# Designing a nanobody against sulfhydryl light chain

The target is sulfhydryl light chain from Lophotrochozoa.

Target sequence: MSKLSKEEIEEAKEVFELFDFWDGRDAEVDASKIGDVIRCVGLNPTLEIVKKNGGTDKMGEKSYKFEEFLPIHETIMNTLEQGTFADYMEAFKTFDREGQGYISGAELRHLLSSLGERLNDDQVDEIIRNTDLQEDLEGNVKYEEFIKKVMAGPYPD

Starting nanobody, numbered sequentially along the chain: QVQLQESGGGLVQAGGSLRLSCAASGHTSSTRLVGWFRQAPGKEREFVGAIYLSDGSTSYADSVKDRFTISRDNAKNTVYLEMNNLKPEDTAVYYCAASRSRSRFPLLPRKYNYWGQGTQVTVSS

Co-folded model of the target and the binder:
Amino acid sequence: MSKLSKEEIEEAKEVFELFDFWDGRDAEVDASKIGDVIRCVGLNPTLEIVKKNGGTDKMGEKSYKFEEFLPIHETIMNTLEQGTFADYMEAFKTFDREGQGYISGAELRHLLSSLGERLNDDQVDEIIRNTDLQEDLEGNVKYEEFIKKVMAGPYPD
Amino acid sequence: QVQLQESGGGLVQAGGSLRLSCAASGHTSSTRLVGWFRQAPGKEREFVGAIYLSDGSTSYADSVKDRFTISRDNAKNTVYLEMNNLKPEDTAVYYCAASRSRSRFPLLPRKYNYWGQGTQVTVSS
């Protein structure tokens, strides 16, 4: 997981304080506004991502102090950095120029270690095992099915 | 807003080396990722490599791995692409691009917010 740098924390604090000013200077920002704080620092979360991470639809339901906001910001930043199903599909298609829906197991391992920063061979092996990856006799993998398993996670719901 | 300016392109013989520079100006503190792309005539734009500015980690396309190196000089807000053992197939316009996000997908052009104008690299046989 990525951590916020000192400079990013300082930027987030400046923006948080602007929103605190608009909320009456109680050192807190309404949970309905945390998405806007994050957008002001240059990230673009969906409303769904914000609500999953402590945002609300209506003002007045709860609010956050800056120290409570920072972990939320960091979680949303990491969620955005991991990417969507469409991002994975687009990336795998770069290696599947013929549009067959397959890549070699070696290409898949390379992509996983190149897409995700700092995935080592053990981490790649863990993902492959957890998704029950199936290679055909030539060592090729249906990557759409693999991506669906990765995005669903080990526990449904 | 961030503005990017590439420099260092030119004509070089096969086997030679070049260093490209990508100088950033404006609100550079918001940049987390810098990528290099290239486009040869009649071909689609292709990913070359990228550097994450927070920790200096890099990622490269297979076609340039072990020949190209990306580095940075934070004091100058500049990222470099050192290209060694150049081949005629490396001939292209090289672009640098910057992203506000530490995207897991540095190879995808749509992840980049800002683009330079490009610099021509020509490798003769």

All structures and binding outcomes here are computed predictions, not laboratory measurements.

## Design 1: Y52R and R104L

The binder's Tyr52 (CDR2) grazes target Glu117. Its Arg104 (CDR3) hydrogen-bonds to target Tyr88 and the Glu81 backbone, and lies against Leu115 and Gly116. What do Y52R and R104L do?

Result: The pair is expected to hurt severely, and the starting design remains the running best. No reliable pose emerges, and neither replacement can be singled out.

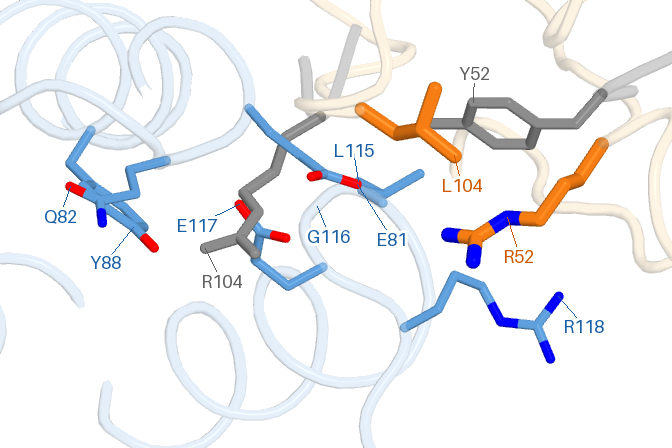
Y52R and R104L near target Glu81, Tyr88 and Glu117, with old side chains gray, new ones orange and target residues blue. Dashes in these pictures mark polar contacts in a single prediction; the description keeps to bonds found in a majority of the models.

## Design 2: S29H and R104N

The binder's Ser29 (CDR1) makes no lasting contact, while Arg104 reaches target Glu81, Tyr88, Leu115 and Gly116. How do S29H and R104N fare?

Result: Together they are expected to help, giving a new running best. His29 rests on target Glu7. Asn104 keeps the Glu81 backbone bond and adds bonds to the Gly116 and Glu117 backbone, although binder Arg102 loses its bond to target Ser2. A short polar side chain may suit this exposed backbone, but the credit is shared.

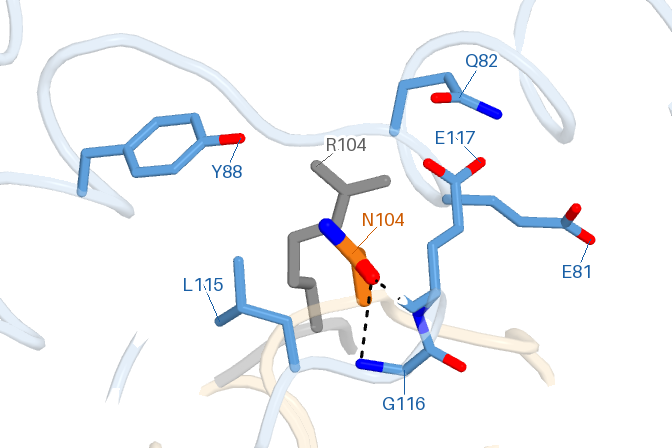
R104N among target Glu81, Tyr88, Gly116 and Glu117.

## Design 3: R100H

In the running best, Arg100 (CDR3) forms a salt bridge with target Glu11, bonds to the Val41 backbone and touches Val41 and Gly42. What follows from R100H?

Result: This is expected to hurt badly and is dropped. His100 retains only the Gly42 contact. Shorter and mostly uncharged, histidine probably cannot stand in for arginine at Glu11.

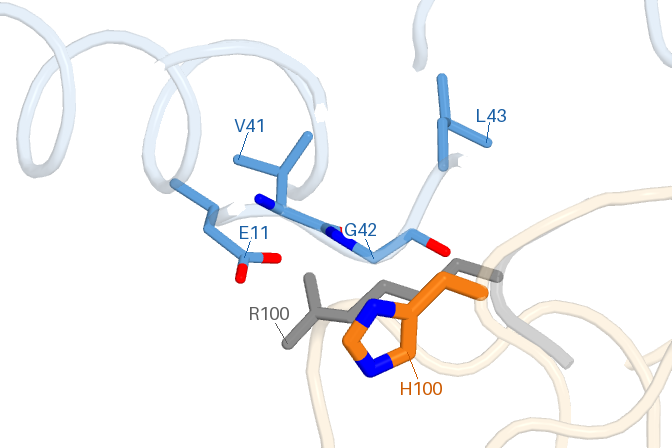
R100H beside target Glu11, Val41 and Gly42.

## Design 4: F105Y and L108I

In CDR3, Phe105 nestles among target Gly83, Asp87, Tyr88, Ala91 and Leu115, and Leu108 lies against Asp87, Glu90 and Ala91. What happens with F105Y and L108I?

Result: The pair is expected to hurt greatly and is discarded. The model finds no dependable pose. An added hydroxyl or a shifted branch could spoil a close fit, but their effects cannot be separated.

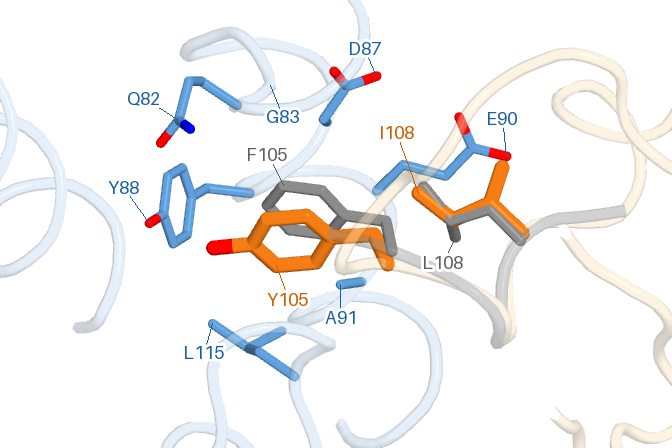
F105Y and L108I overlaid on the earlier pose, near target Asp87, Tyr88 and Ala91.

## Design 5: L107F

The binder's Leu107 (CDR3) touches target Ala91. What does L107F change?

Result: It is expected to make little difference, so Leu107 stays. The ring extends to target Ser114 and Leu115, but binder Ser59 loses its bond to the Ser114 backbone, and Arg100 and Arg110 lose some packing. Gains and losses may cancel.

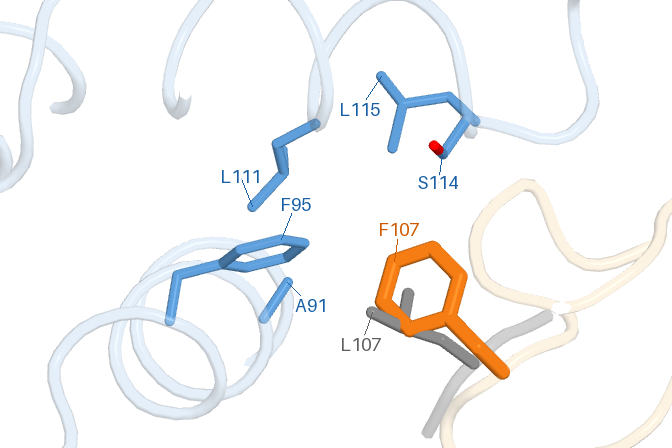
L107F near target Ala91, Ser114 and Leu115.

## Design 6: R110A

The binder's Arg110 (CDR3) forms salt bridges with target Asp87 and Glu90. What is the effect of R110A?

Result: Alanine is expected to hurt severely and is rejected. No convincing pose remains, suggesting that charge pairing with this acidic helix anchors the loop.

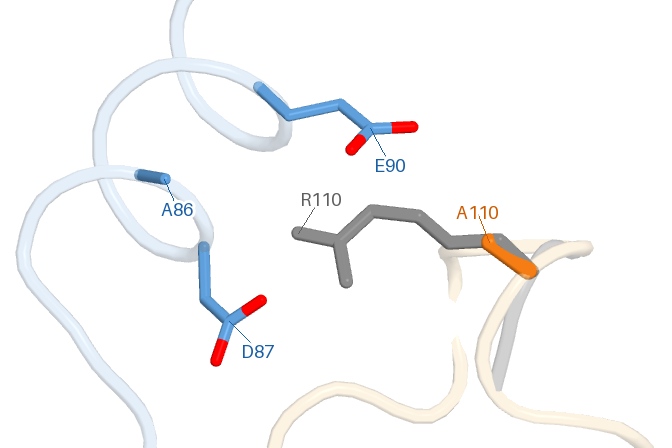
R110A overlaid on the earlier pose, facing target Asp87 and Glu90.

## Design 7: R102G

The binder's Arg102 (CDR3) lies against target Glu81. How does R102G compare?

Result: The replacement is expected to hurt and is not kept. Gly102 bonds to Glu81 through its backbone, but binder Tyr52 leaves target Gly116, and Asn104 loses bonds to the Gly116 and Glu117 backbone. Losing the long, positive side chain may unsettle the loop on this acidic surface.

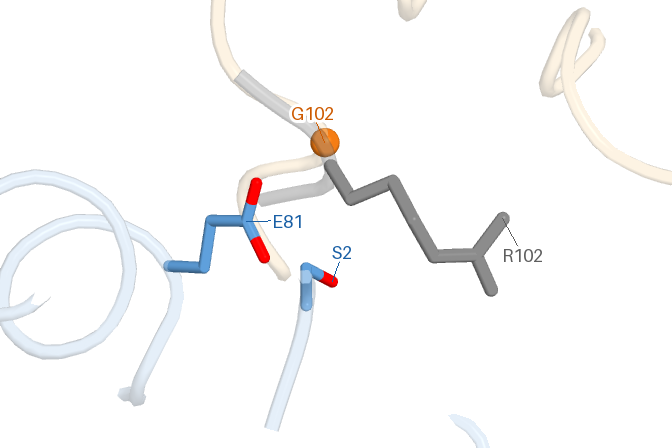
R102G near target Ser2 and Glu81.

## Design 8: L108D

The binder's Leu108 covers target Asp87, Glu90 and Ala91. What does L108D do?

Result: Aspartate is expected to hurt greatly, so leucine stays. No reliable pose is found. The likely cause is lost nonpolar packing, compounded by a negative charge beside the target's carboxylates.

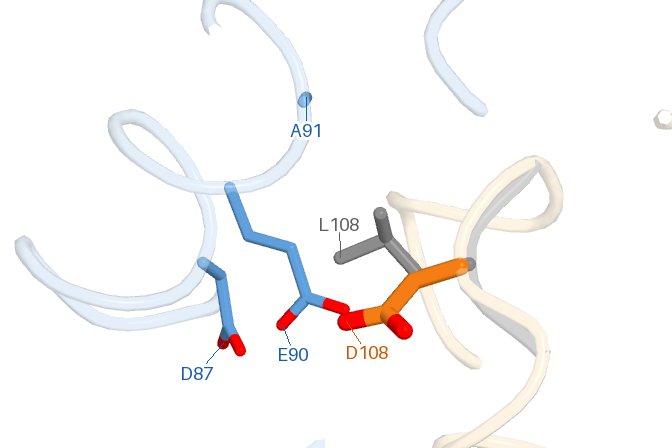
L108D overlaid on the earlier pose, beside target Asp87, Glu90 and Ala91.

## Design 9: Y52H and T58L

In CDR2, Tyr52 now rests on target Gly116, and the Thr58 backbone bonds to target Arg118. How do Y52H and T58L perform?

Result: They are expected to hurt badly, and neither is kept. Neither new residue holds a contact. Binder Asn104 also loses bonds to the Gly116 and Glu117 backbone, and Arg32 its salt bridge to Glu81. CDR2 may brace CDR3, though either replacement could be responsible.

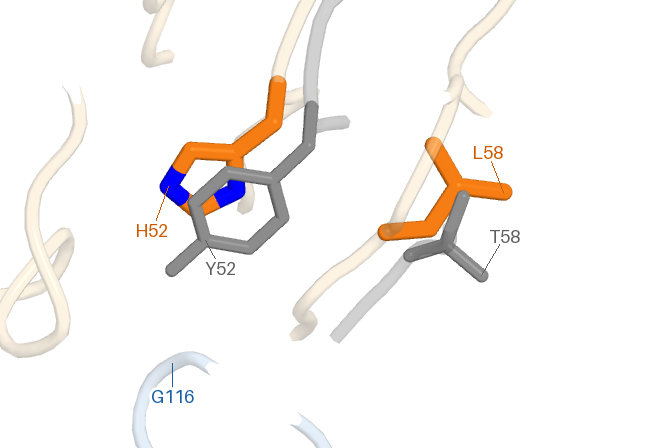
Y52H and T58L with target Gly116.

## Design 10: S101I

The binder's Ser101 (CDR3) only brushes target Leu43, Leu80 and Glu81. What comes of S101I?

Result: Isoleucine is expected to help, and this design becomes the running best. Ile101 packs against Leu80 and Glu81, although binder Arg32 loses its Glu81 salt bridge. A medium-sized hydrophobic side chain probably fills space that serine leaves empty.

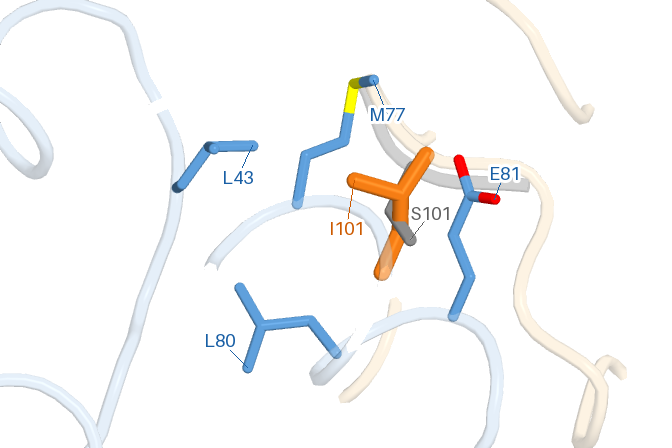
S101I among target Leu43, Leu80 and Glu81.

## Design 11: H29S and Y52N

The binder's His29 touches target Glu7, and Tyr52 touches Gly116. What happens with H29S and Y52N?

Result: This combination is expected to hurt heavily and is dropped. Ser29 still touches Glu7 and CDR1 gains contacts with target Glu11, but Asn52 holds no contact and binder Asn104 loses a bond to Gly116. Every design lacking Tyr52 fares poorly, hinting that its ring matters, though it is never replaced alone.

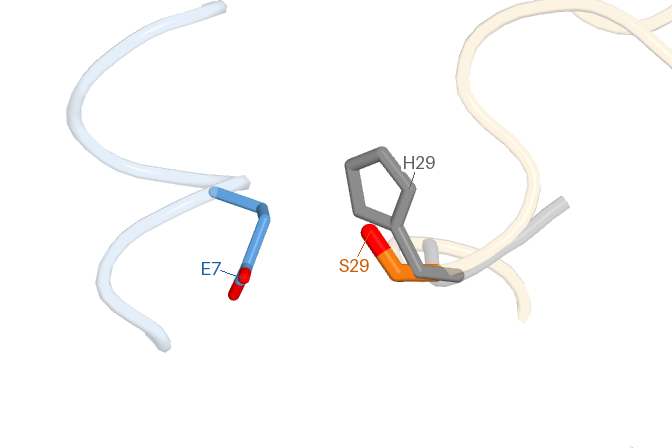
H29S beside target Glu7.

## Design 12: I101W

The binder's Ile101 sits against target Leu80 and Glu81. How does I101W fare?

Result: Tryptophan is expected to hurt greatly, so isoleucine stays. Trp101 lies on target Gly42 and Leu43 instead, and binder Arg32 loses its contacts with Lys3 and Met77. The ring seems too large for the space isoleucine occupies.

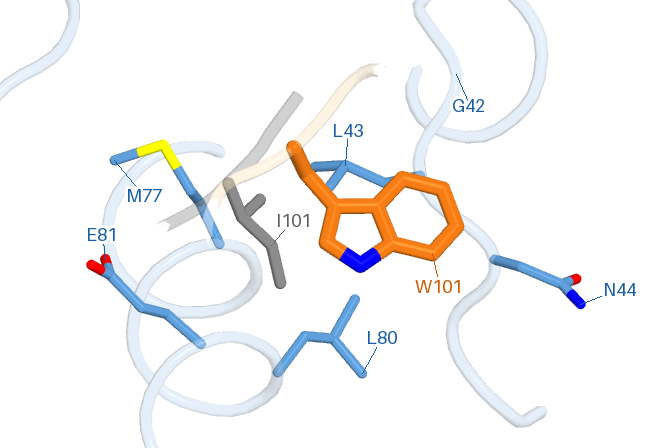
I101W near target Gly42, Leu43, Leu80 and Glu81.

## Design 13: I101W and L108R

The binder's Ile101 meets target Leu80 and Glu81, while Leu108 meets Asp87, Glu90 and Ala91. What if I101W comes with L108R?

Result: The two are expected to hurt severely and are discarded. No credible pose appears. Trp101 is damaging by itself, so Arg108 cannot be judged separately, but its positive charge brings no rescue.

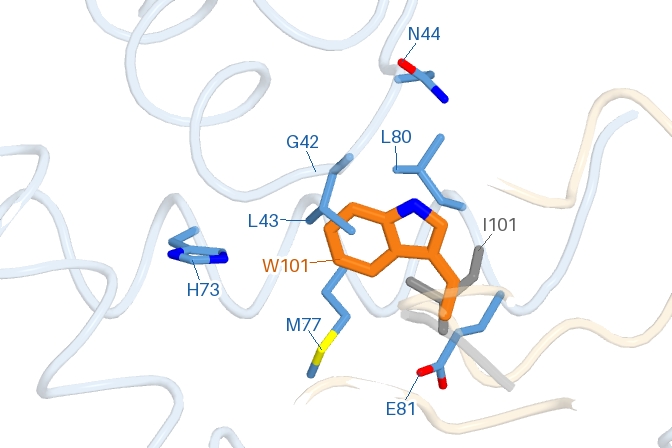
I101W overlaid on the earlier pose, near target Leu43, Leu80 and Glu81.

## Design 14: F105D and Y114F

The binder's Phe105 contacts target Gly83, Asp87, Tyr88, Ala91 and Leu115, while its Tyr114 (CDR3) has no lasting contact. What do F105D and Y114F do?

Result: They are expected to hurt badly, leaving the running best unchanged. The model cannot place the binder reliably. Losing Phe105's close fit and putting a negative charge near Asp87 is a plausible cause, though Y114F may contribute.

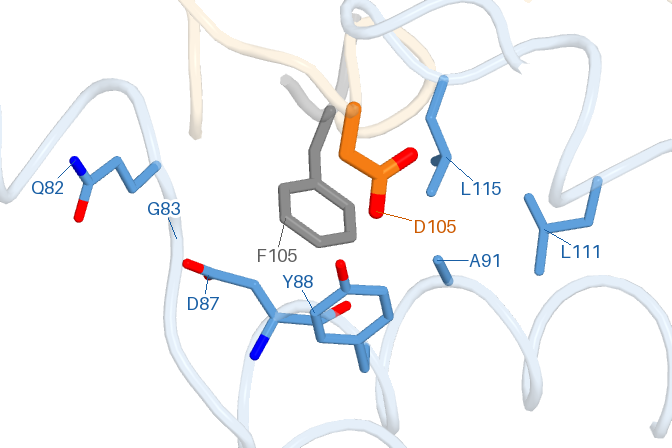
F105D overlaid on the earlier pose, among target Asp87, Tyr88, Ala91 and Leu115.

## Design 15: S30A

The binder's Ser30 (CDR1) skims target Glu8 and Glu11. What is the effect of S30A?

Result: Alanine is expected to be roughly neutral and is not adopted. It skims the same residues, so the hydroxyl apparently contributes little in this design.

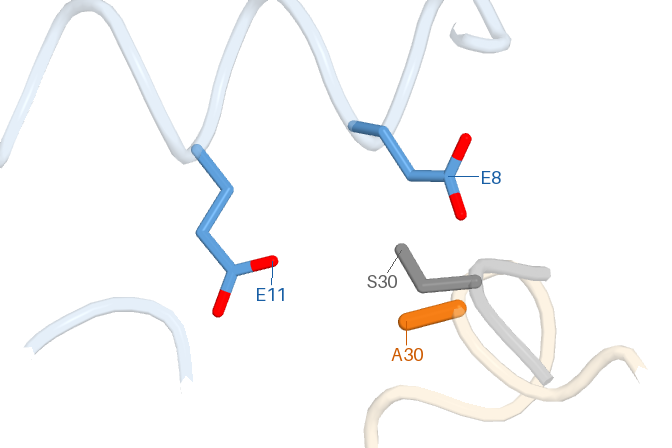
S30A near target Glu8 and Glu11.

## Design 16: L107F

The binder's Leu107 still touches target Ala91, but the running best now carries Ile101. How does L107F fare in this setting?

Result: Here it is expected to help, producing a new running best. Phe107 spans target Ala91, Ser114 and Leu115, and binder Ser30 gains a bond to Glu11, while Ser59, Asp62 and Leu108 give up some contact. Broader packing may contribute, but the ring touches the same residues in design 5, so its contacts do not explain the difference.

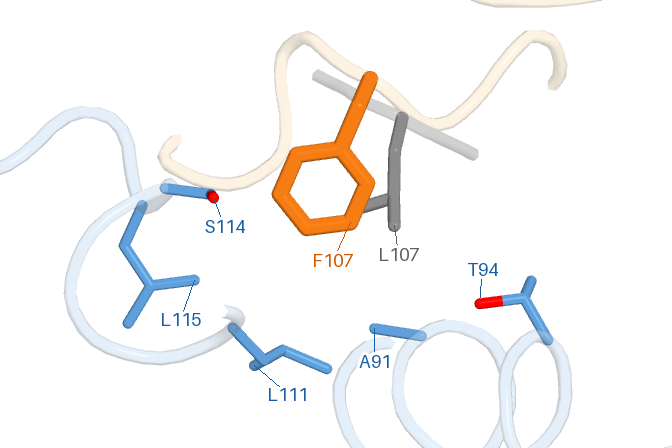
L107F against target Ala91, Ser114 and Leu115.

## Design 17: S30H and R102Y

The binder's Ser30 now bonds to target Glu11, and Arg102 lies against Glu81, bonding to it through the backbone. What follows from S30H and R102Y?

Result: The pair is expected to hurt and is set aside. His30 keeps the Glu11 bond and packs against Glu7, Glu8 and Glu11, while Tyr102 preserves the Glu81 contacts. These contacts do not explain the decline. Losing Arg102's charge would fit design 7 too, but that is not isolated here.

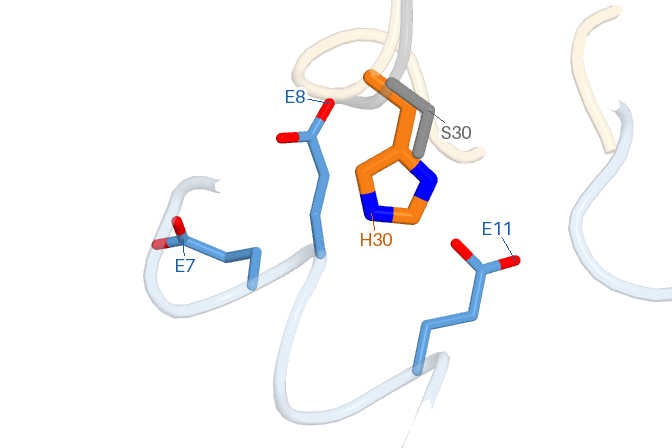
S30H beside target Glu7, Glu8 and Glu11.

## Design 18: S103L and F105Y

The binder's Ser103 (CDR3) grazes target Glu81, and Phe105 sits among Gly83, Asp87, Tyr88, Ala91 and Leu115. How do S103L and F105Y compare?

Result: They are expected to hurt greatly and are not kept. No dependable pose is found. Design 4 also carries Tyr105, which casts suspicion on its hydroxyl without proving it responsible.

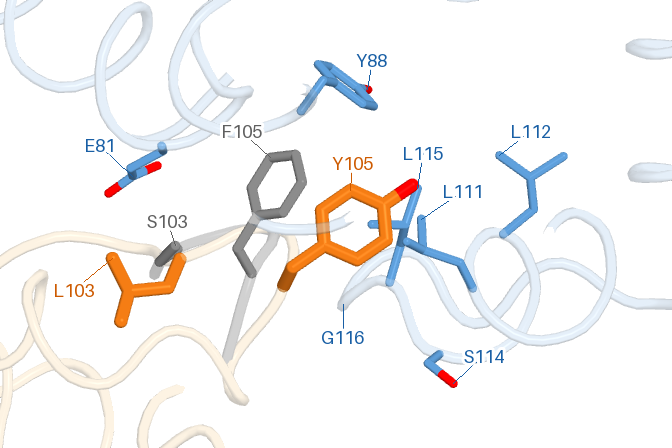
S103L and F105Y overlaid on the earlier pose, near target Glu81, Tyr88 and Leu115.

## What this target wants from a binder

Design 16 is the best overall, carrying S29H, S101I, R104N and L107F. It is predicted to bind far better than the start, with a confidently modelled interface.

Final sequence: QVQLQESGGGLVQAGGSLRLSCAASGHTHSTRLVGWFRQAPGKEREFVGAIYLSDGSTSYADSVKDRFTISRDNAKNTVYLEMNNLKPEDTAVYYCAASRIRSNFPFLPRKYNYWGQGTQVTVSS

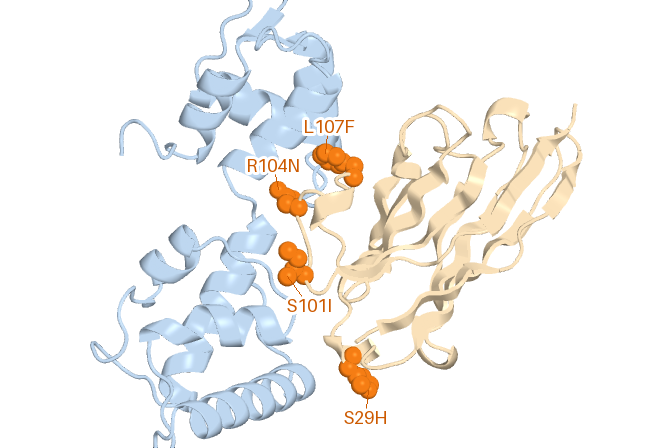
The final complex, with the target pale blue, the binder pale orange and side chains that differ from the start as orange spheres.

The predictions favor positive charges facing the target's acidic helices. Binder Arg100 pairs with target Glu11, and Arg110 with Asp87 and Glu90, and replacing either is very costly. Arg102 is also worth keeping. Binder Arg32 (with Glu8 and Glu81) and Lys111 (with Asp87) follow the same pattern but are untested.

They also favor closely sized hydrophobic side chains in CDR3: Ile101 against target Leu80, Phe105 beside Tyr88 and Leu115, Leu108 against Glu90 and, once Ile101 is present, Phe107 across Ala91, Ser114 and Leu115. At the target's Gly116–Glu117 loop, polar Asn104 and aromatic Tyr52 appear suitable, although the evidence for them, as for His29 and Phe105, comes from paired replacements.

The predictions argue against tryptophan at binder position 101, aspartate at 108, glycine at 102 and the loss of arginine at 100 or 110. More tentatively, they discourage replacing Phe105 or Tyr52, even with another ring.